# Mutations of a nanobody directed against CyaY

Target, the iron-sulfur cluster assembly protein CyaY from unclassified Burkholderiales: MSETQFLHRVEETLVRIEAALDEAGVDADCSRSGHVLTIELENGAQIVVNAQAPTRQIWVASRSSGAMHFDADADRWIDRRSGAELFESLSRVVTALRGAETHLLG

Starting binder, a 126-residue nanobody (VHH): QVQLQESGGGLVQAGGSLRLSCAASGSVYNIALMGWYRQAPGKEREFVAGIILGILTDYADSVKGRFTISRDNAKNTVYLQMNSLKPEDTAVYYCAVNDGRSGGFVTLKPEDYDYWGQGTQVTVSS

Predicted starting complex, target first:
Amino acid sequence: MSETQFLHRVEETLVRIEAALDEAGVDADCSRSGHVLTIELENGAQIVVNAQAPTRQIWVASRSSGAMHFDADADRWIDRRSGAELFESLSRVVTALRGAETHLLG
Amino acid sequence: QVQLQESGGGLVQAGGSLRLSCAASGSVYNIALMGWYRQAPGKEREFVAGIILGILTDYADSVKGRFTISRDNAKNTVYLQMNSLKPEDTAVYYCAVNDGRSGGFVTLKPEDYDYWGQGTQVTVSS
Repeated sequence: MSETQFLHRVEETLVRIEAALDEAGVDADCSRSGHVLTIELENGAQIVVNAQAPTRQIWVASRSSGAMHFDADADRWIDRRSGAELFESLSRVVTALRGAETHLLG
Repeated sequence: QVQLQESGGGLVQAGGSLRLSCAASGSVYNIALMGWYRQAPGKEREFVAGIILGILTDYADSVKGRFTISRDNAKNTVYLQMNSLKPEDTAVYYCAVNDGRSGGFVTLKPEDYDYWGQGTQVTVSS
């Protein structure tokens, strides 16, 4: 995958994350800077989603969950260490940080 | 390979300020974590401050409100601004980075960092 193809796909993914948060009714303040999405939850907890072009990966980090990274796999993003899909992982992180079950649909 | 060089340490009176710098060289664009740790004589190395993905900051309770971590993305340099210094802040301060290859890291654990600097001495007199 070329860098241009990767960044285009990242942009689509970030847009879908923001939409998924809205659809799930999550009260979050989202901000974007290039290919960095910062999600601030109502309680002040933050999640960062960032593209890493040299490795062709999306990274997800929070202070409590540490960092995870995802590789492109067909139409999805997969954490090779766990086998977890990006939106499944985001759902778990948001659920843990909010204290309320949250399902983010990709 | 990443190499780290700390600077900015020294002797300062209580209530004073110092600014530490850590310059990372080599292939550093992929660095996900940069942090500061310190070790006083006879104590274990402890977390001071960290910055994740250049955005999320975290601080040890003992320095929160007095210390500020920041990163200059253009220079791959992390800074630690230390204000209202106390004698108990006396320690060797180490810069550390994680290149993102380790999974499941926690910013408060030194074993999660891949590269460490040589350290710079900070001494706060009463």

Residues were numbered sequentially along each chain, without an antibody numbering scheme. The site lay on the target's β-strands and an adjoining loop. In the binder's CDR2, L53, I55 and L56 together covered target V36, Q46, V48, A61 and S62, while T57 and D58 engaged target R63. Binder A32, in CDR1, rested on target W59.

All structures and binding changes were computed predictions, not measurements. Each mutant was built on, and compared with, the best design so far, called the incumbent.

## 1. S102Q

Binder S102, in CDR3, only grazed target R81. The mutation left predicted binding essentially as it was. Glutamine reached target H69 as well as R81, but probably too lightly to matter. The starting design remained the incumbent.

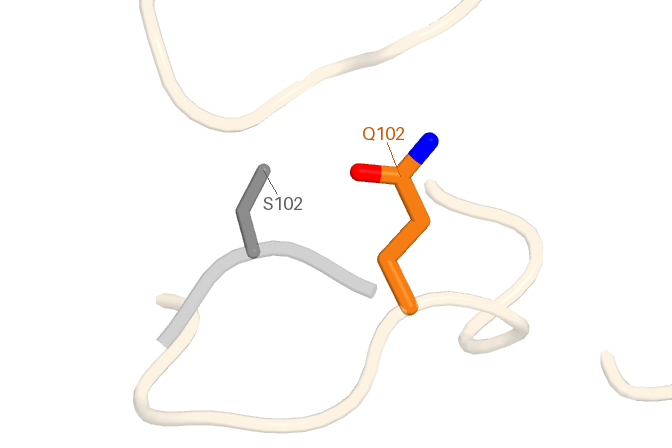
S102Q, with the old binder overlaid on the new pose, old side chain gray and new orange; target residues, blue in the close-ups, are too distant to appear here. Here and below, any dashes link polar atoms that lie close in one sampled model; the discussion ignores those that don't recur across predictions.

## 2. L53D and P110E

Binder L53 packed against target A61, whereas P110, in CDR3, had no consistent target contact. With both mutations, the complex was predicted to be less stable. No reliable pose emerged, and the pair was dropped. A carboxylate may have been costly to bury against alanine, but the mutations were not separated.

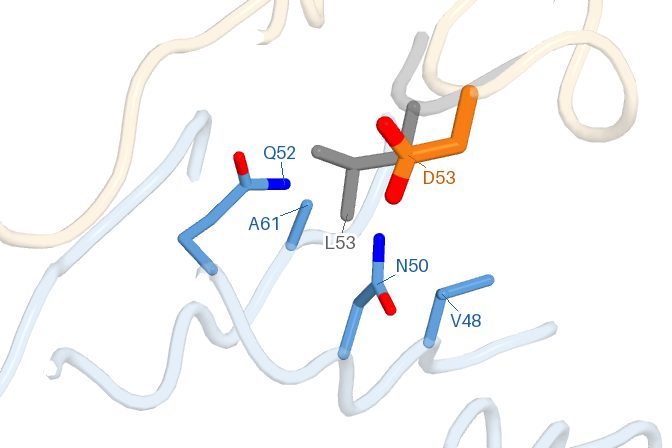
L53D overlaid on the earlier pose, with target V48, N50, Q52 and A61.

## 3. N30K

Binder N30, in CDR1, brushed target Q52 and T55. Introducing lysine lowered predicted binding. The mutant could not be placed with confidence and was discarded; the faint original contacts did not explain the loss.

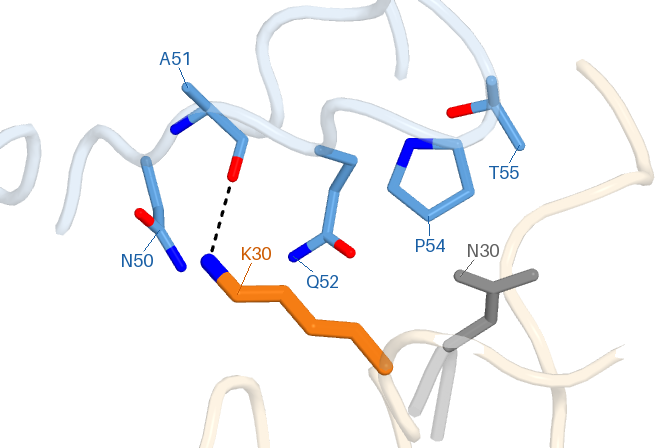
N30K with target N50, A51, Q52, P54 and T55.

## 4. L53R

Arginine replaced the binder leucine lying against target A61. This form was predicted to perform worse than the incumbent. Its pose was uncertain, and leucine was retained. Together with mutant 2, this suggested that the spot accommodated neither charge well.

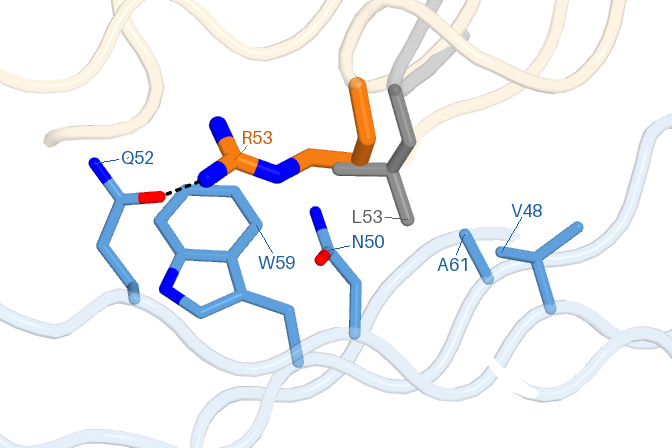
L53R with target V48, N50, Q52, W59 and A61.

## 5. N30G and L53D

Binder N30, lightly touching target Q52 and T55, became glycine, and L53, on target A61, became aspartate. For predicted binding, the combination was detrimental. It gave no dependable pose and was dropped. Aspartate, shared with mutant 2, was a plausible cause, although glycine could also have loosened CDR1.

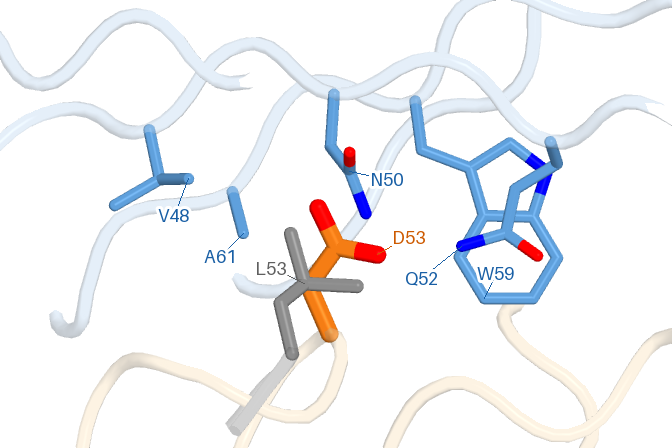
L53D with target V48, N50, Q52, W59 and A61.

## 6. L53P and F105Y

Binder L53 contacted target A61, and F105, in CDR3, skimmed target A67. Together the mutations reduced predicted binding. The binding mode was unresolved, and neither was kept. Proline restricts the backbone and may have distorted CDR2, but the tyrosine's contribution was unknown.

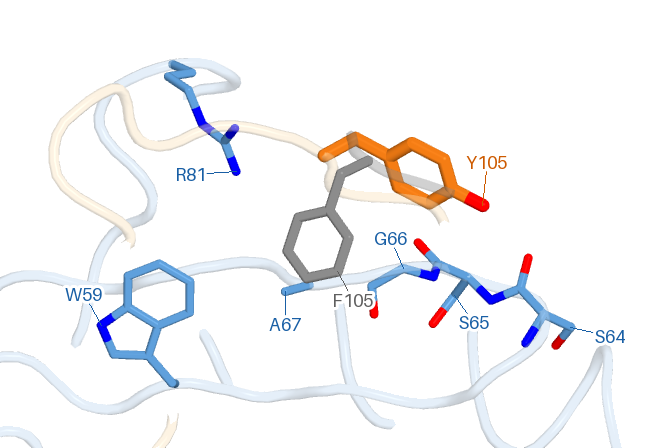
F105Y overlaid on the earlier pose, with target W59, S64, S65, G66, A67 and R81.

## 7. L53Y and L56K

Both binder leucines touched target A61, and L56 also covered Q46, V48 and S62. With tyrosine and lysine in their places, the complex was expected to be less stable. No convincing pose was found, and both leucines stayed. Crowding by the ring or a charge over nonpolar surface could each have been responsible.

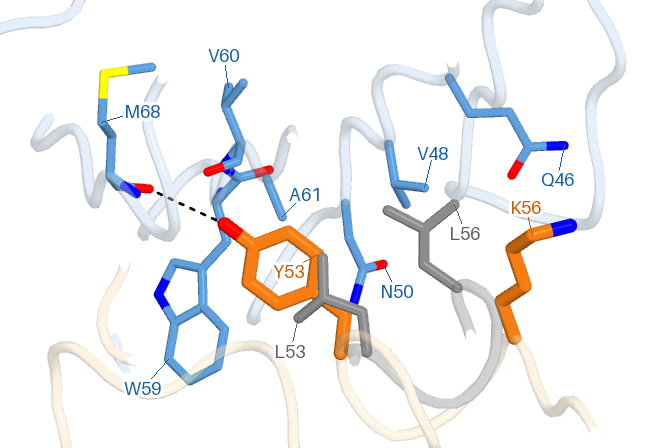
L53Y and L56K with target Q46, V48, N50, W59, V60, A61 and M68.

## 8. L53N

Binder L53, packed on target A61, became asparagine. Introducing this mutation greatly raised predicted binding, and the mutant became the incumbent. In a shifted pose, N53 packed against target W59 and A61 and hydrogen-bonded to target N50. Binder Y29 and D99 gained backbone hydrogen bonds to target Q52 and H69, respectively, and L56 took over from D58 in packing on target R63.

Asparagine is close to leucine in size but can donate and accept hydrogen bonds without carrying a charge. That probably suited a spot where polar groups bordered nonpolar surface.

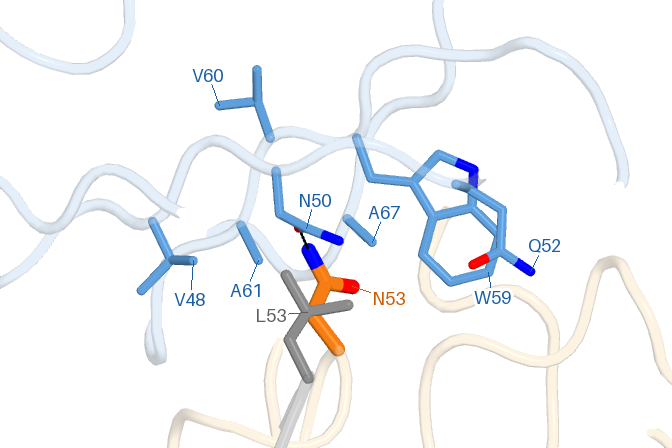
L53N with target V48, N50, Q52, W59, V60, A61 and A67.

## 9. L56M and R101P

Binder L56 covered target Q46, V48 and A61 through R63. Binder R101, in CDR3, hydrogen-bonded to target H69 and packed on it and on R81, despite the latter's like charge. The double mutant was predicted to perform far worse than the incumbent and was rejected. Methionine preserved the leucine's contacts, but proline only grazed target A67 and R81. Losing the hold on H69 probably outweighed any relief of repulsion, although neither mutation was tested alone.

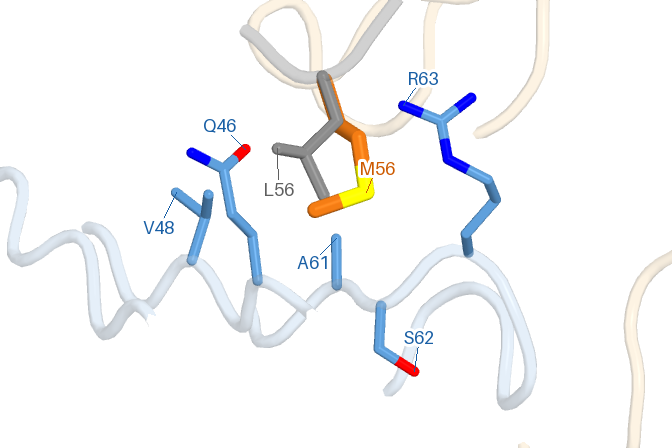
L56M with target Q46, V48, A61, S62 and R63.

## 10. I55M and G103S

Binder I55 packed on target V36 and V48, while G103, in CDR3, lightly touched the target's S64–G66 loop. The pair was strongly detrimental to predicted binding and was not kept. Methionine retained both valines and added target N50, whereas serine merely brushed target R81. The pose shifted, and the hydrogen bonds from binder N53 to target N50 and from binder D99 to target H69 disappeared, which may have accounted for the loss.

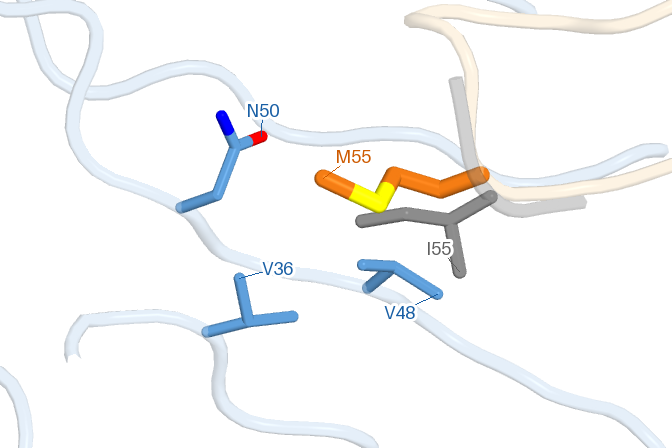
I55M with target V36, V48 and N50.

## 11. G103S

Binder G103, beside target S64–G66, was next mutated alone. Serine sharply reduced predicted binding, so glycine stayed. The serine again only brushed target R81, and in the displaced pose binder Y29 and D99 lost their backbone hydrogen bonds. Glycine probably permitted a CDR3 conformation that serine disfavored. This mutation could have sufficed to explain mutant 10.

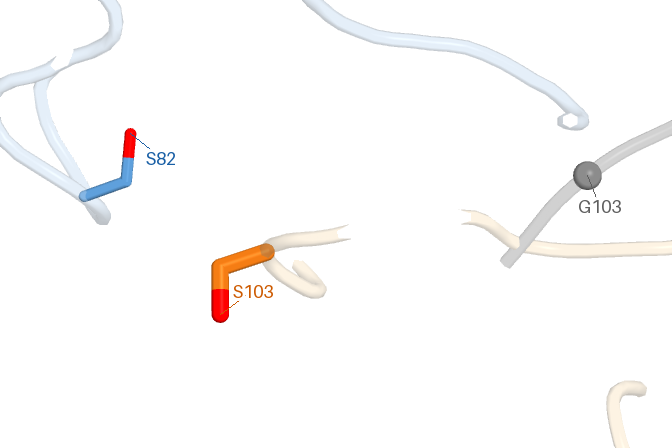
G103S, with the old binder overlaid on the new pose, near target S82.

## 12. Y29H and D99S

Binder Y29, in CDR1, packed on target P54 and made a backbone hydrogen bond to Q52. Binder D99, in CDR3, formed a salt bridge with target R81 and a backbone hydrogen bond to H69. With both mutations, the modelled complex was much less stable. Histidine packed on target T55 instead, serine scarcely reached H69, and binder R101 also let go of H69. Losing the salt bridge and the neighboring bonds was a plausible cause, and both mutations were discarded.

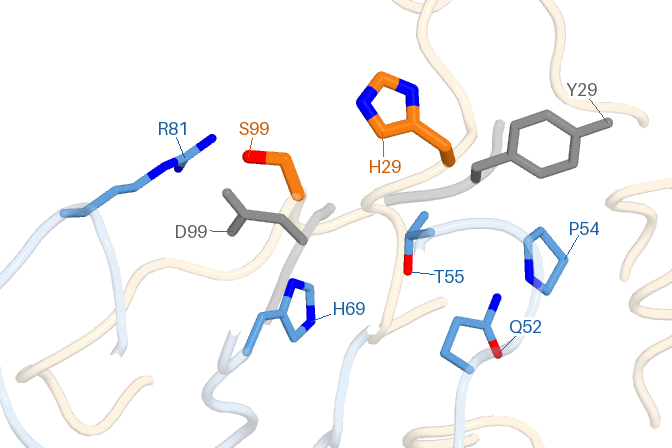
Y29H and D99S with target Q52, P54, T55, H69 and R81.

## 13. N30P

Binder N30 now lay loosely against target T55, Q57, W59 and H69. Introducing proline greatly lowered predicted binding. No trustworthy pose remained, and asparagine was retained. Since lysine had also been unfavorable here, asparagine may have supported the shape of CDR1 in a way its slight contacts did not reveal.

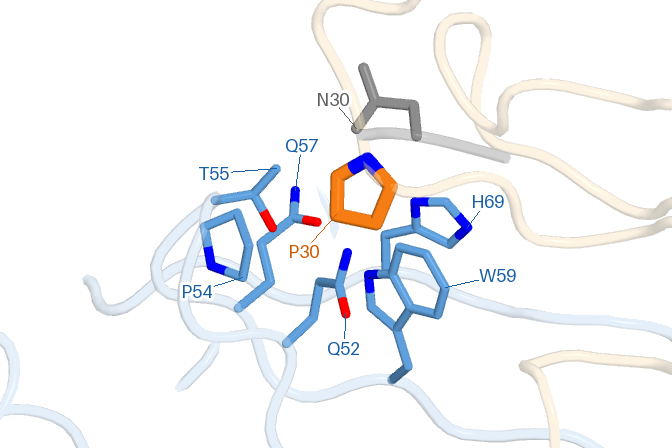
N30P overlaid on the earlier pose, with target Q52, P54, T55, Q57, W59 and H69.

## 14. I55L and F105Y

Binder I55 rested on target V36 and V48, and F105 shared a backbone-to-backbone hydrogen bond with target R63. This form was predicted to perform far worse than the incumbent and was dropped. Leucine exchanged target V36 for N50, and tyrosine packed on target S65 without the backbone bond. Binder D58 gained a salt bridge to target R63, which apparently did not offset the hydrogen bonds lost there and at binder N53 and D99.

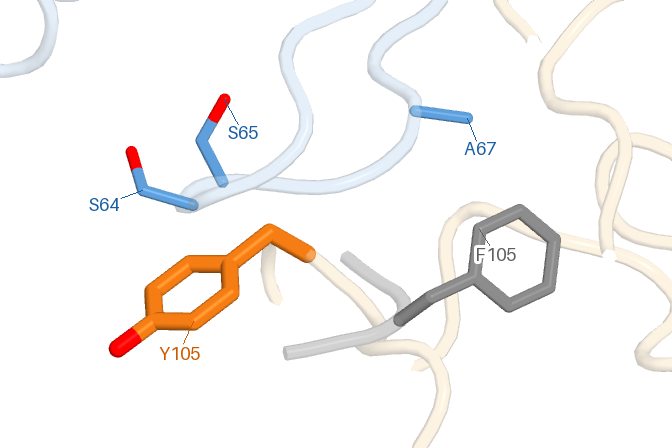
F105Y, with the old binder overlaid on the new pose, near target S64, S65 and A67.

## 15. G100Y and Y113F

In the binder's CDR3, G100 made a backbone-to-backbone hydrogen bond with target A67, while Y113 had no persistent target contact. For predicted binding, the pair was beneficial, and both mutations joined L53N in the new incumbent. Y100 packed against target M68, H69 and D79 and hydrogen-bonded to D79 and the H69 backbone. F113 stayed clear of the target.

The pose shifted, bringing binder I52 onto target A61, G66 and A67, while binder N53 lost its bond to target N50 and I55 left target V36. Tyrosine's combination of ring and hydroxyl probably suited this mixed surface, although its effect was not isolated from Y113F.

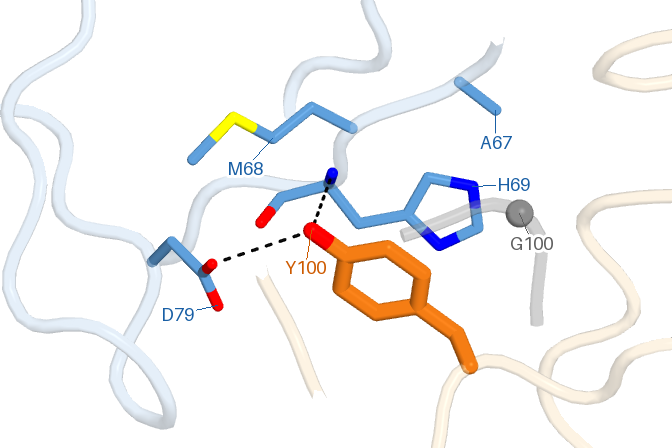
G100Y, with the old binder overlaid on the new pose, near target A67, M68, H69 and D79.

## 16. N53A

Binder N53 now packed on target W59 and A61 and hydrogen-bonded to H69 and the V60 backbone. Truncation to alanine reduced predicted binding, so asparagine stayed. Alanine kept only the W59 contact, suggesting that the amide contributed and that small size alone was insufficient.

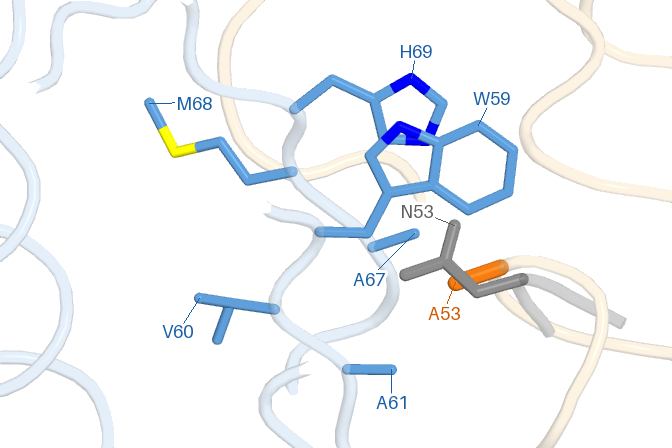
N53A with target W59, V60, A61, A67, M68 and H69.

## 17. D58Y

Binder D58 lay against target R63. With tyrosine there, the complex was predicted to be much less stable, and the mutation was rejected. Tyrosine packed on R63 and hydrogen-bonded to its backbone, but binder L56 and T57 lost their contacts with that arginine. The ring probably displaced its neighbors, and it also removed a complementary charge.

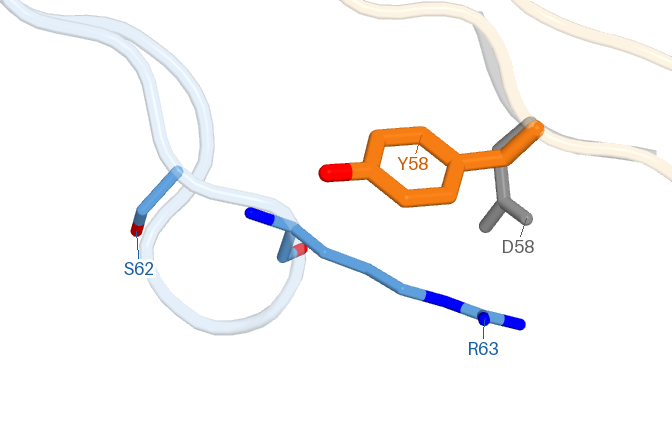
D58Y with target S62 and R63.

## 18. A32P and Y100W

Binder A32 now only skimmed target A67 and H69, while Y100 packed on target M68, H69 and D79 and hydrogen-bonded to the latter two. Introducing both mutations markedly lowered predicted binding, and neither was kept. Proline packed on target W59. Tryptophan spread over target W59 and A67 through H69 and made a backbone hydrogen bond to R81, but lacked tyrosine's bonds. The missing hydroxyl may have mattered, as may a stiffened CDR1.

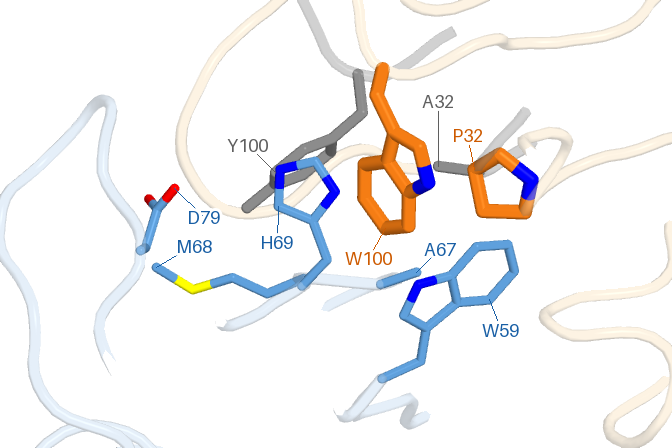
Y100W and A32P with target W59, A67, M68, H69 and D79.

## 19. Y29D and I55V

Binder Y29 now grazed target T55, and I55 packed on target V48 and N50. The mutant was predicted to perform far worse than the incumbent and was discarded. Aspartate touched target T55 and W59 only faintly. Valine no longer reached N50, and binder L56 lost target V48. Thinner packing on these strands was a possible cause, but the aspartate could not be excluded.

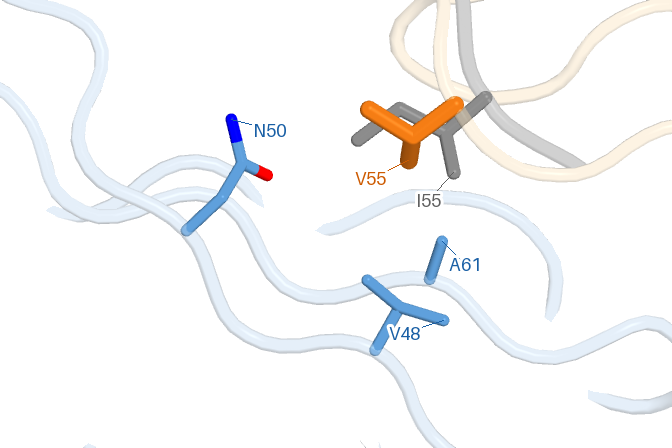
I55V with target V48, N50 and A61.

## Final design and preferences of the target

The best design was mutant 15, carrying L53N, G100Y and Y113F: QVQLQESGGGLVQAGGSLRLSCAASGSVYNIALMGWYRQAPGKEREFVAGIINGILTDYADSVKGRFTISRDNAKNTVYLQMNSLKPEDTAVYYCAVNDYRSGGFVTLKPEDFDYWGQGTQVTVSS

Its interface was modelled with confidence, and its predicted binding far exceeded that of the starting design.

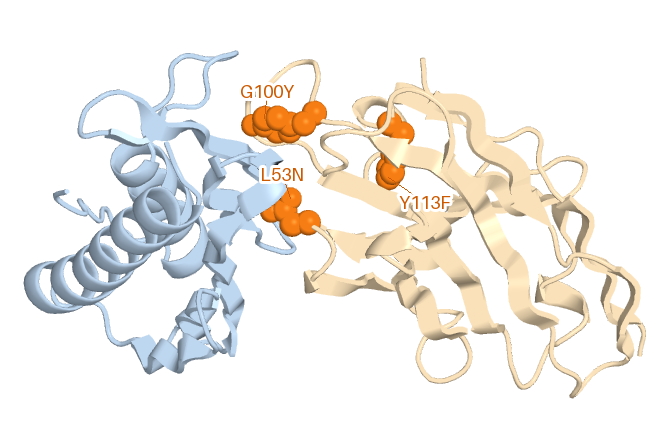
The final complex, with the target pale blue, the binder pale orange and the mutated side chains as orange spheres.

In CDR2, the predictions favored a compact, neutral hydrogen-bonding side chain at binder position 53, where asparagine met target W59, V60, A61 and H69. Around it, aliphatic I52, I55 and L56 covered the target surface from V48 and N50 to A67. Binder T57 and D58 held target R63, and N30 in CDR1 hydrogen-bonded to target H69.

In CDR3, the favored design placed a hydroxyl-bearing aromatic residue at position 100, against target M68, H69 and D79, and kept glycine at 103. Binder F105 packed on target S65, A67, M68, S89 and V93, while the backbones of binder R101, G104 and V106 bonded to target R81, D79 and A67, respectively.

The predictions argued against arginine or alanine at binder position 53, lysine or proline at 30, tyrosine at 58 and serine at 103. Aspartate, proline or tyrosine at 53, tryptophan at 100, and replacements at 55, 56, 99, 101 and 105 also fared poorly, though only in combinations. Overall, they favored close aliphatic packing and well-placed neutral hydrogen-bonding groups, without added bulk near target R63 or loss of the flexible glycine at binder position 103.